The target is a bacterial stress-response A/B barrel domain-containing protein: MTGDTMIKHIVMWRLKKIEGKTKVDSGSKIETEINKLPDLIKEIKALEVGINVNPSERASDVVLVSEFESMEKLKQYQDHPEHLKVVALLQPLTEEVRVVDYEL

The starting binder is a nanobody of 118 residues: EVQLVESGGGLVQAGGSLRLSCAASGFTVSDAFMGWYRQAPGKQRVVVASILRSRPLIYPDSVKGRFTISRDNAKNTVYLQMNSLKPEDTAVYYCAKIGRGFEEKTHWGQGTQVTVSS

This is the structural model for those sequences.
């Protein structure tokens, strides 16, 4: 009915160190693949990918900040075939993933 | 207690075929997003096939037309049929239960070696 209960979906990746590649190369791949999704998945109301510029022991390397109209829309996005393709492609690049979902 | 056990690897001559099997326990493969990955020595692990329900979702160009992922729900098993094998297909092949979102953990098997000789 309304967007009063928008869901903010935030994902942070720490990337694997891969021989012959920098974390910049892996982060750019994540950014490229995720940025295709708004054109393919209508449930995404907002999407931004950020690359960390201030590395430290506890820093993540990449962040996704996205918005959905509801938890149900977020689940539809997560199960969407185009999203699942990206998850499968990016899995070997990631060391750790952290997520928070909250209401606006 | 998700467990994945790969089998069917081995030594094969170029042009040959192998079928890999992945016996799953602790979950139902028909409900899961499943995949096969491979890792050549010194290389990054990469996806070579994935399947959700009955629909394959990914085949990279290097294997498209040669590799087919399938499942047998009665046996709770996922397969990778590999045809027209090339020396560059040499790798350890891993079955995976792929997380359905970035936050869901992916579970791996121990891997099975495939070696393709020229």
């Amino acid at each position: 009915m309304t967007g009063d209960t928008m869901i903010k979906h935030i994902v942070m990746w720490r990337l694997k160190k891969i021989e012959g590649k920098t974390k910049v190369d892996s982060g750019s791949k994540i950014e490229t693949e995720i940025n295709k999704l708004p054109d393919l998945i209508k449930e995404i109301k907002a999407l931004e990918v950020g690359i960390n510029v201030n590395p430290s022991e506890r820093a993540s390397d990449v962040v996704l900040v996205s918005e959905f109209e509801s938890m149900e829309k977020l689940k539809q996005y997560q199960d969407h075939p185009e999203h699942l393709k990206v998850v499968a492609l990016l899995q070997p690049l990631t060391e750790e993933v952290r997520v928070v979902d909250y209401e606006l | 207690e998700v467990q994945l056990v790969e089998s069917g690897g081995g030594l094969v001559q170029a042009g040959g075929s192998l079928r890999l099997s992945c016996a799953a326990s602790g979950f139902t493969v028909s409900d899961a997003f499943m995949g096969w990955y491979r890792q050549a020595p010194g290389k990054q692990r990469v996806v070579v096939a994935s399947i959700l329900r009955s629909r394959p979702l990914i085949y990279p160009d290097s294997v498209k037309g040669r590799f087919t992922i399938s499942r047998d729900n009665a046996k709770n098993t996922v397969y990778l049929q590999m045809n027209s094998l090339k020396p560059e297909d040499t790798a350890v092949y891993y079955c995976a239960k792929i997380g359905r979102g970035f936050e869901e953990k992916t579970h791996w098997g121990q891997g099975t070696q495939v070696t393709v000789s020229s």

The site is mostly helical, running from target Tyr77 to Leu93, with nearby residues such as Trp13, Ile34 and Val99. The nanobody meets it with all three binding loops (CDR1 to CDR3) and part of its framework. Numbering is sequential along each chain and follows no antibody scheme. Every structure and binding effect described here is computed, not measured. Each variant is built on the best design so far, the template, and compared with it.

The first variant changes threonine 106 to alanine, which is predicted to help binding. In CDR3, the threonine lies against target Gln91 and hydrogen-bonds to it. Alanine keeps the packing and bonds through its backbone, and the backbone of binder Glu104 joins in, although binder Glu103 loses its bond to target Gln78. The smaller side chain may let the main chain settle around Gln91. This variant becomes the template.

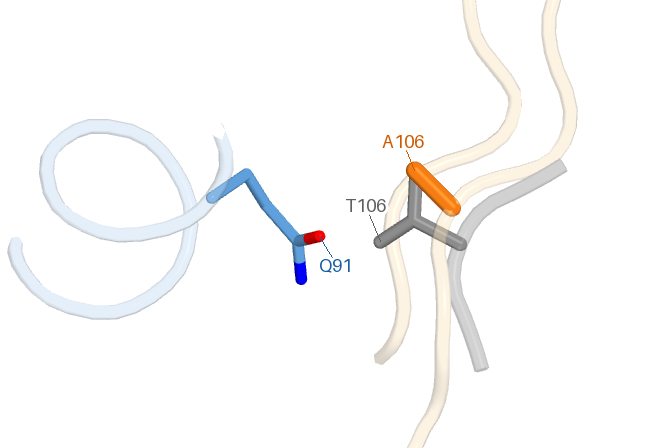
Threonine 106 to alanine beside target Gln91, with the old side chain gray, the new one orange and the target blue. Throughout, dashed lines are the polar contacts of just the one model drawn; the text follows the consensus of the predictions, so the two can differ.

With glycine 99 changed to methionine, the target is predicted to be engaged less well than by the template. Both residues only graze target Val87 and Gln91, so the long side chain gives CDR3 no useful packing. Meanwhile, backbone hydrogen bonds are lost from binder Arg100 to target His83 and from binder Glu104 to target Gln91.

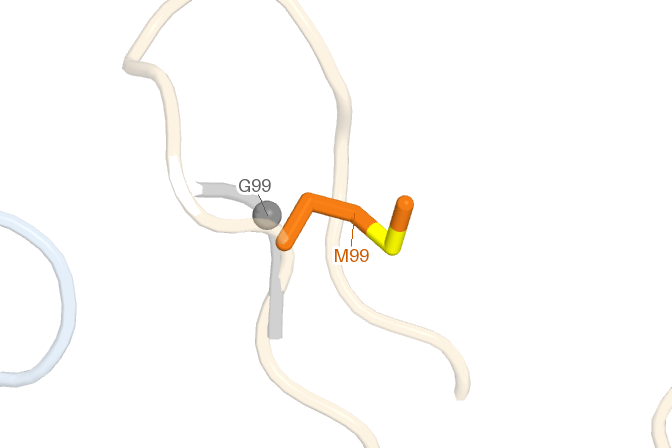
Glycine 99 to methionine, with no target residue near enough to be drawn.

In terms of predicted binding, glycine 99 to alanine is a step backward from the template. Contact with target Val87 and Gln91 stays marginal, and binder Arg100 again loses its backbone bond. Since even a methyl group is unfavorable, the loop may need a backbone shape that glycine adopts most easily.

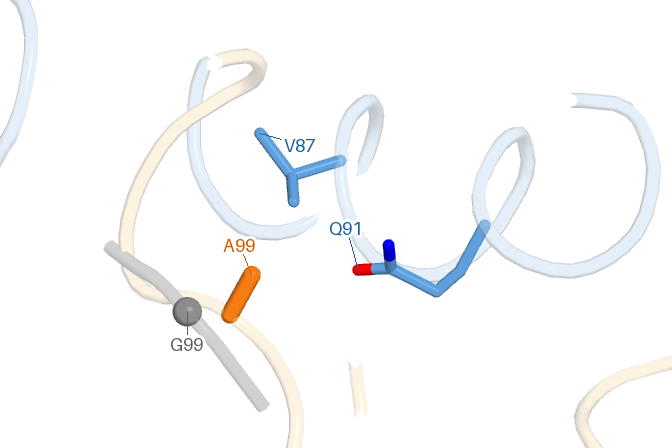
Glycine 99 to alanine, with target Val87 and Gln91.

Swapping glycine 101 to aspartate leaves this binder's computed affinity about unchanged. Either residue at this CDR3 position merely brushes target His83 and Val87. The backbone bonds of binder Arg100 and Glu104 disappear here too, so their loss alone is unlikely to explain the results at position 99. The template keeps its glycine.

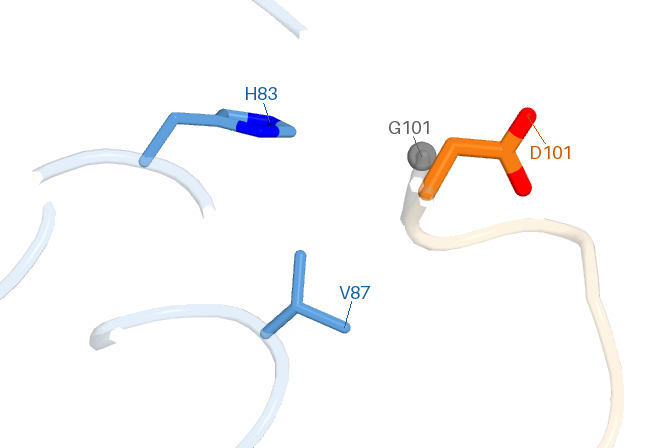
Glycine 101 to aspartate, with target His83 and Val87.

With phenylalanine 102 changed to isoleucine, modelled binding falls. The CDR3 ring occupies a largely hydrophobic pocket formed by target Val11, Trp13, Ile34, Leu64, His83, Val86, Val87 and Leu90. Isoleucine reaches only Val11, Trp13 and Val87. Hydrophobicity alone seems insufficient: the side chain probably needs the length and breadth to fill the pocket.

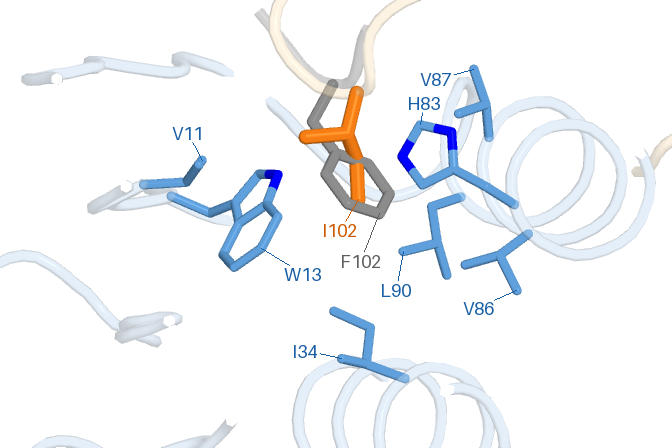
Phenylalanine 102 to isoleucine among target Val11, Trp13, Ile34, His83, Val86, Val87 and Leu90.

As a result of swapping glycine 101 to proline and glutamate 104 to leucine, predicted affinity decreases. Proline rests against target Gln78, while leucine gives up the backbone bond to target Gln91 and only skims Val97 and Arg98. The nanobody shifts on the site, and its Phe102 loses contact with target Trp13. Proline's rigidity could reshape CDR3, but the effects of the two swaps cannot be separated.

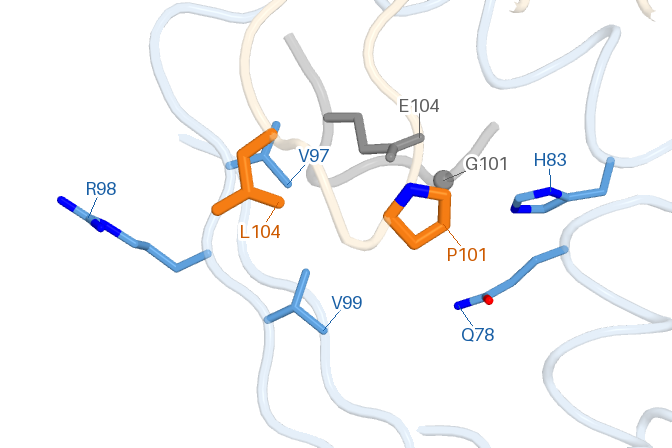
Glycine 101 to proline and glutamate 104 to leucine, with target Gln78, His83, Val97, Arg98 and Val99.

Arginine 100 to histidine, paired with lysine 105 to asparagine, is predicted to hurt binding. Histidine preserves CDR3's backbone bond to target His83 and its packing against Leu84, but a salt bridge to target Asp79 becomes a hydrogen bond. Asparagine loses the lysine's faint contact with target Gln91 and Glu95. Removing positive charge near acidic residues is a plausible cost of either swap.

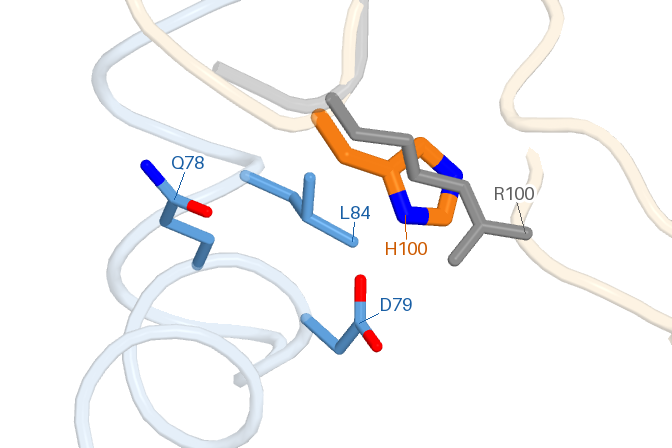
Arginine 100 to histidine, with target Gln78, Asp79 and Leu84.

With isoleucine 58 changed to glutamine and glycine 99 to valine, the modelled binder engages the target less well than the template does. In CDR2, glutamine still lies against target Lys85 and adds a hydrogen bond to its backbone. Valine hardly reaches the target, and binder Arg100 and Glu104 lose their backbone bonds. The result fits the other replacements of Gly99, though the glutamine's own effect is unknown.

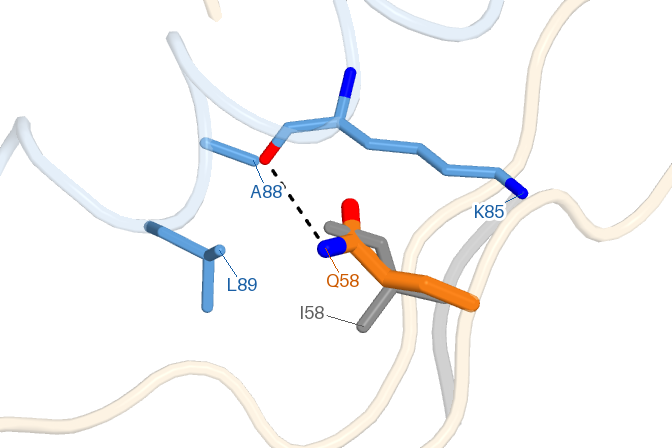
Isoleucine 58 to glutamine, with target Lys85, Ala88 and Leu89.

In terms of computed binding, leucine 52 to isoleucine with isoleucine 98 to asparagine is neither a clear gain nor a clear loss. CDR2 position 52 contacts target Leu84 either way. In CDR3, asparagine trades packing against target Ala88 for packing and a hydrogen bond with Gln91. That glutamine also gains bonds to binder Tyr37 and Gly99 while losing those to Glu104 and Ala106, an exchange that may roughly balance. Neither swap is kept.

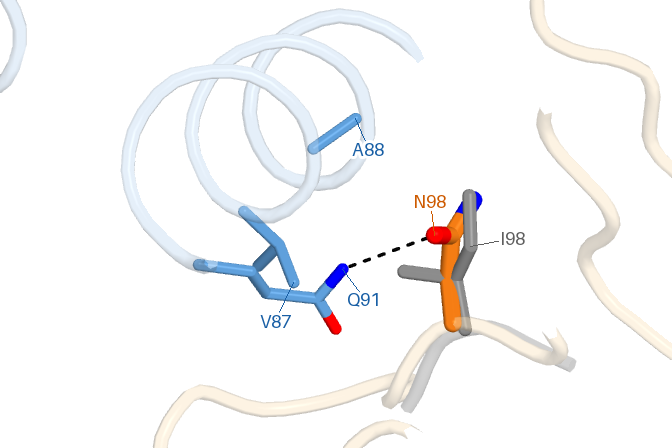
Isoleucine 98 to asparagine, with target Val87, Ala88 and Gln91.

Changing phenylalanine 33 to tryptophan sharply lowers this binder's predicted affinity. The CDR1 phenylalanine sits against target Leu84 and Ala88, and tryptophan reaches Val87 as well. Other contacts also form, but binder Val47 parts from target Leu89, and binder Leu57 from target Leu84. The larger ring may fit poorly against the helix despite touching more of it.

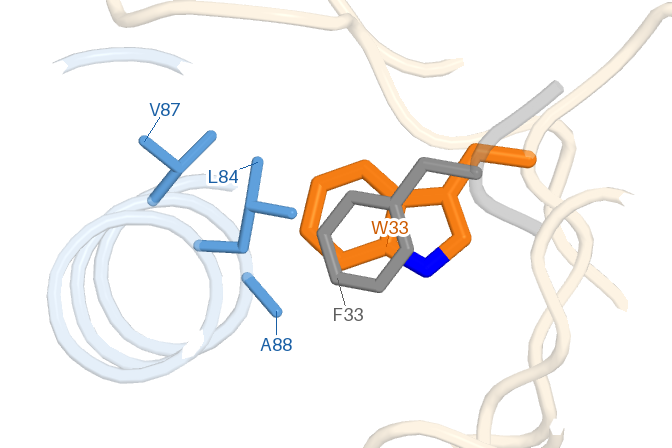
Phenylalanine 33 to tryptophan, with target Leu84, Val87 and Ala88.

With arginine 55 changed to lysine, predicted binding stays about level. The CDR2 arginine only grazes target Pro81, and lysine makes no lasting contact. This is consistent with a charge-preserving swap at the edge of an interface, and the template stands.

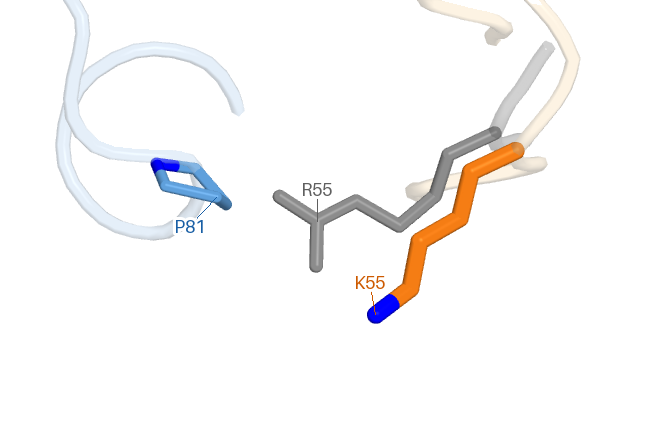
Arginine 55 to lysine, with target Pro81.

After a swap of lysine 105 to leucine, computed affinity roughly holds. Leucine replaces CDR3's glancing contact with target Gln91 and Glu95 by packing against Thr94 and Val97, and binder Ile98 and Trp108 gain contact with target Gln91. The contacts do not explain why this brings no benefit. Lysine is retained.

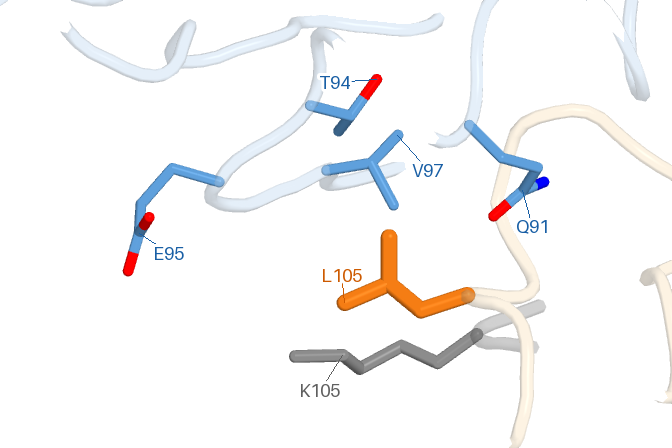
Lysine 105 to leucine, with target Gln91, Thr94, Glu95 and Val97.

Arginine 55 to isoleucine, paired with isoleucine 58 to tyrosine, is predicted to help binding. Binder Ile55 has no stable partner on the target, whereas Tyr58 extends the packing from target Lys85 to Leu89. An aromatic ring suits the nonpolar parts of those side chains, so it may contribute, but neither CDR2 swap is tested alone. Binder Ala106 loses its backbone bond to target Gln91. Both swaps enter the template.

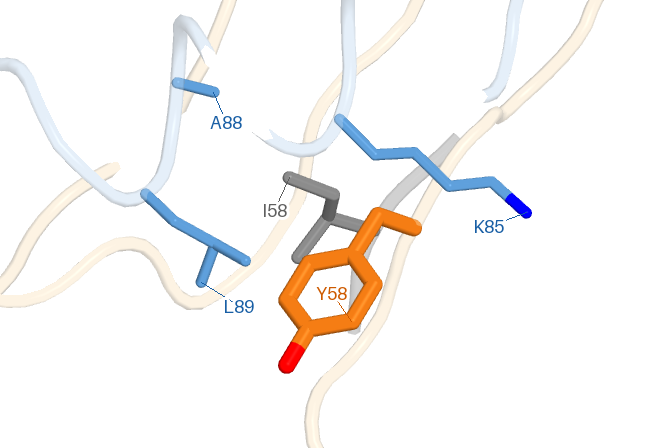
Isoleucine 58 to tyrosine, with target Lys85, Ala88 and Leu89.

With glycine 101 changed to arginine, the target is predicted to be engaged better than by the template. Glycine scarcely meets target His83 and Val87, while arginine lies against Gln78. The backbone bond from binder Ala106 to target Gln91 returns, though binder Arg45 loses contact with target Pro92. Proline also reaches Gln78 in an unfavorable pair, so the advantage may lie in reaching it with a long, flexible side chain. Arginine is carried forward.

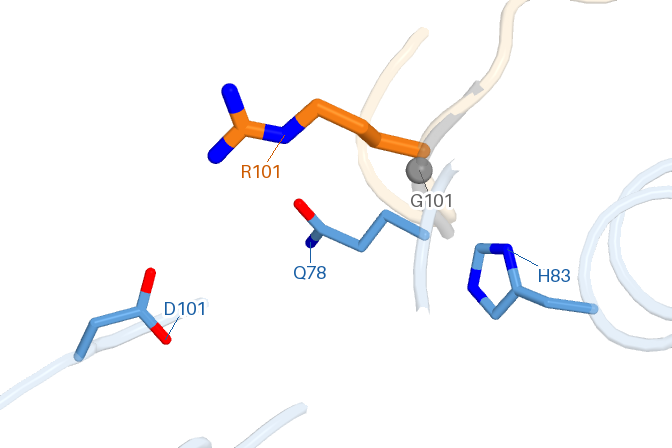
Binder glycine 101 to arginine, with the target's Gln78, His83 and Asp101.

In terms of modelled binding, leucine 57 to tryptophan is a step back from the template. The CDR2 leucine nestles among target Pro81, Leu84 and Lys85, but tryptophan holds no consistent contact. Its rigid ring is probably too large for this patch of helix.

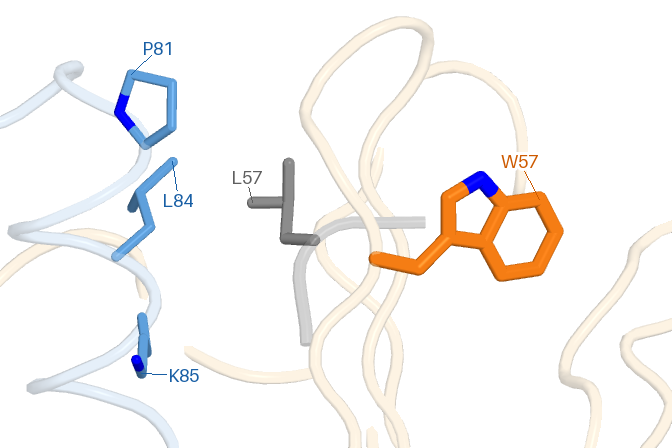
Leucine 57 to tryptophan, with target Pro81, Leu84 and Lys85.

Applied to the current template, phenylalanine 33 to tryptophan greatly lowers predicted affinity. The ring again adds target Val87 to Leu84 and Ala88, and hydrogen bonds appear from binder Gln44 to target Lys21 and from binder Arg101 to target Gln78. These gains do not explain the loss, but the same result on two templates suggests that tryptophan's size or shape is unsuitable here.

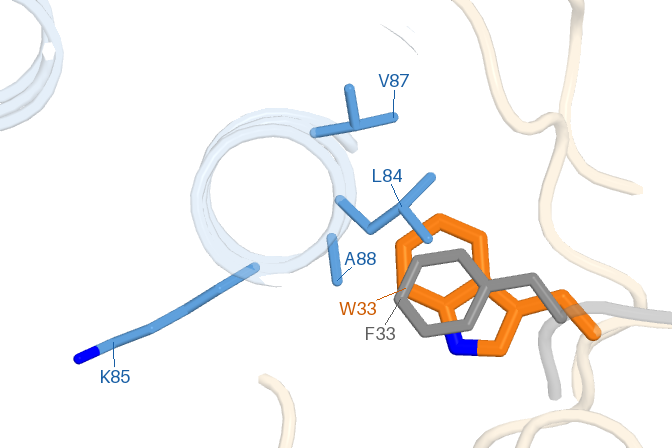
Phenylalanine 33 to tryptophan, with target Leu84, Lys85, Val87 and Ala88.

As a result of swapping isoleucine 98 to threonine and glutamate 103 to phenylalanine, computed affinity decreases steeply. The smaller, polar threonine loses target Ala88 and hardly reaches Gln91, while phenylalanine contacts target Val97 and Val99 just as glutamate does. Binder Phe102 loses target Val11, and binder Glu104 and Ala106 lose their backbone bonds to target Gln91. The pair appears to unsettle CDR3, and either swap could be responsible.

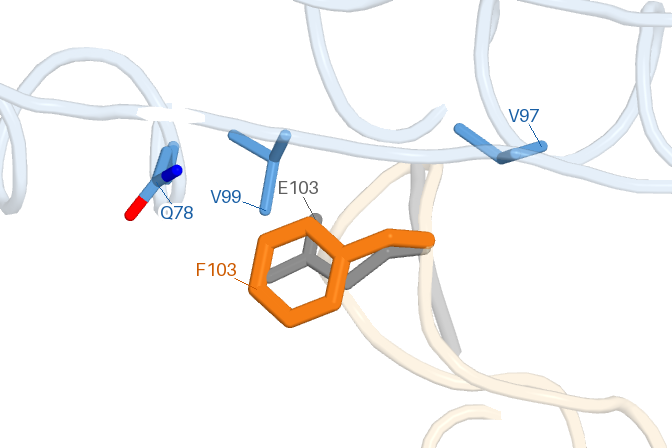
Glutamate 103 to phenylalanine, with target Gln78, Val97 and Val99.

The best design of the series combines arginine 55 to isoleucine, isoleucine 58 to tyrosine, glycine 101 to arginine and threonine 106 to alanine. It is predicted to bind far better than the start, and its interface is modelled with confidence.

Its sequence is: EVQLVESGGGLVQAGGSLRLSCAASGFTVSDAFMGWYRQAPGKQRVVVASILRSIPLYYPDSVKGRFTISRDNAKNTVYLQMNSLKPEDTAVYYCAKIGRRFEEKAHWGQGTQVTVSS

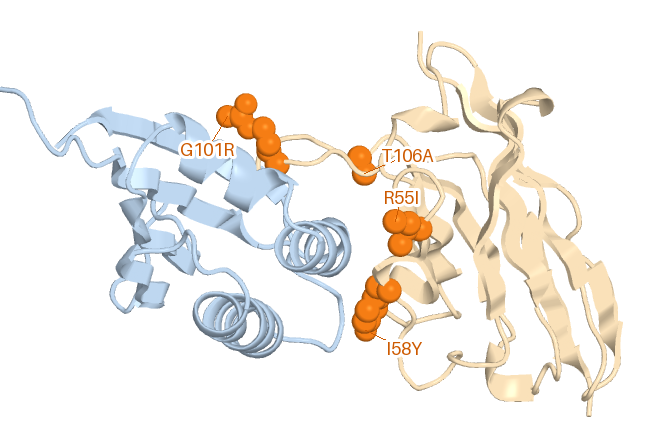
The final complex, with the target pale blue, the binder pale orange and the side chains that differ from the start as orange spheres.

Against this target, the predictions favor closely fitted hydrophobic side chains. Binder Phe102 fills the pocket between helix and strands, while Phe33 and Leu57 cover the helical surface around target Leu84. In the framework, Tyr37 hydrogen-bonds to the backbone of target Ala88 and Val47 meets target Leu89, though neither is varied. Binder Tyr58 is favored in combination with Ile55.

In CDR3, the predictions favor glycine at 99, a long arginine at 101 and a small alanine at 106, with the loop's backbone bonding to target Gln91. Positions 55 and 105 tolerate some change. The swaps to avoid are tryptophan at 57 and especially at 33, added bulk at 99, and a smaller aliphatic residue at 102. Pro101 with Leu104, His100 with Asn105, and above all Thr98 with Phe103 are disfavored as pairs. Extra contacts alone do not reliably improve predicted binding, and the fit of each side chain appears to matter more.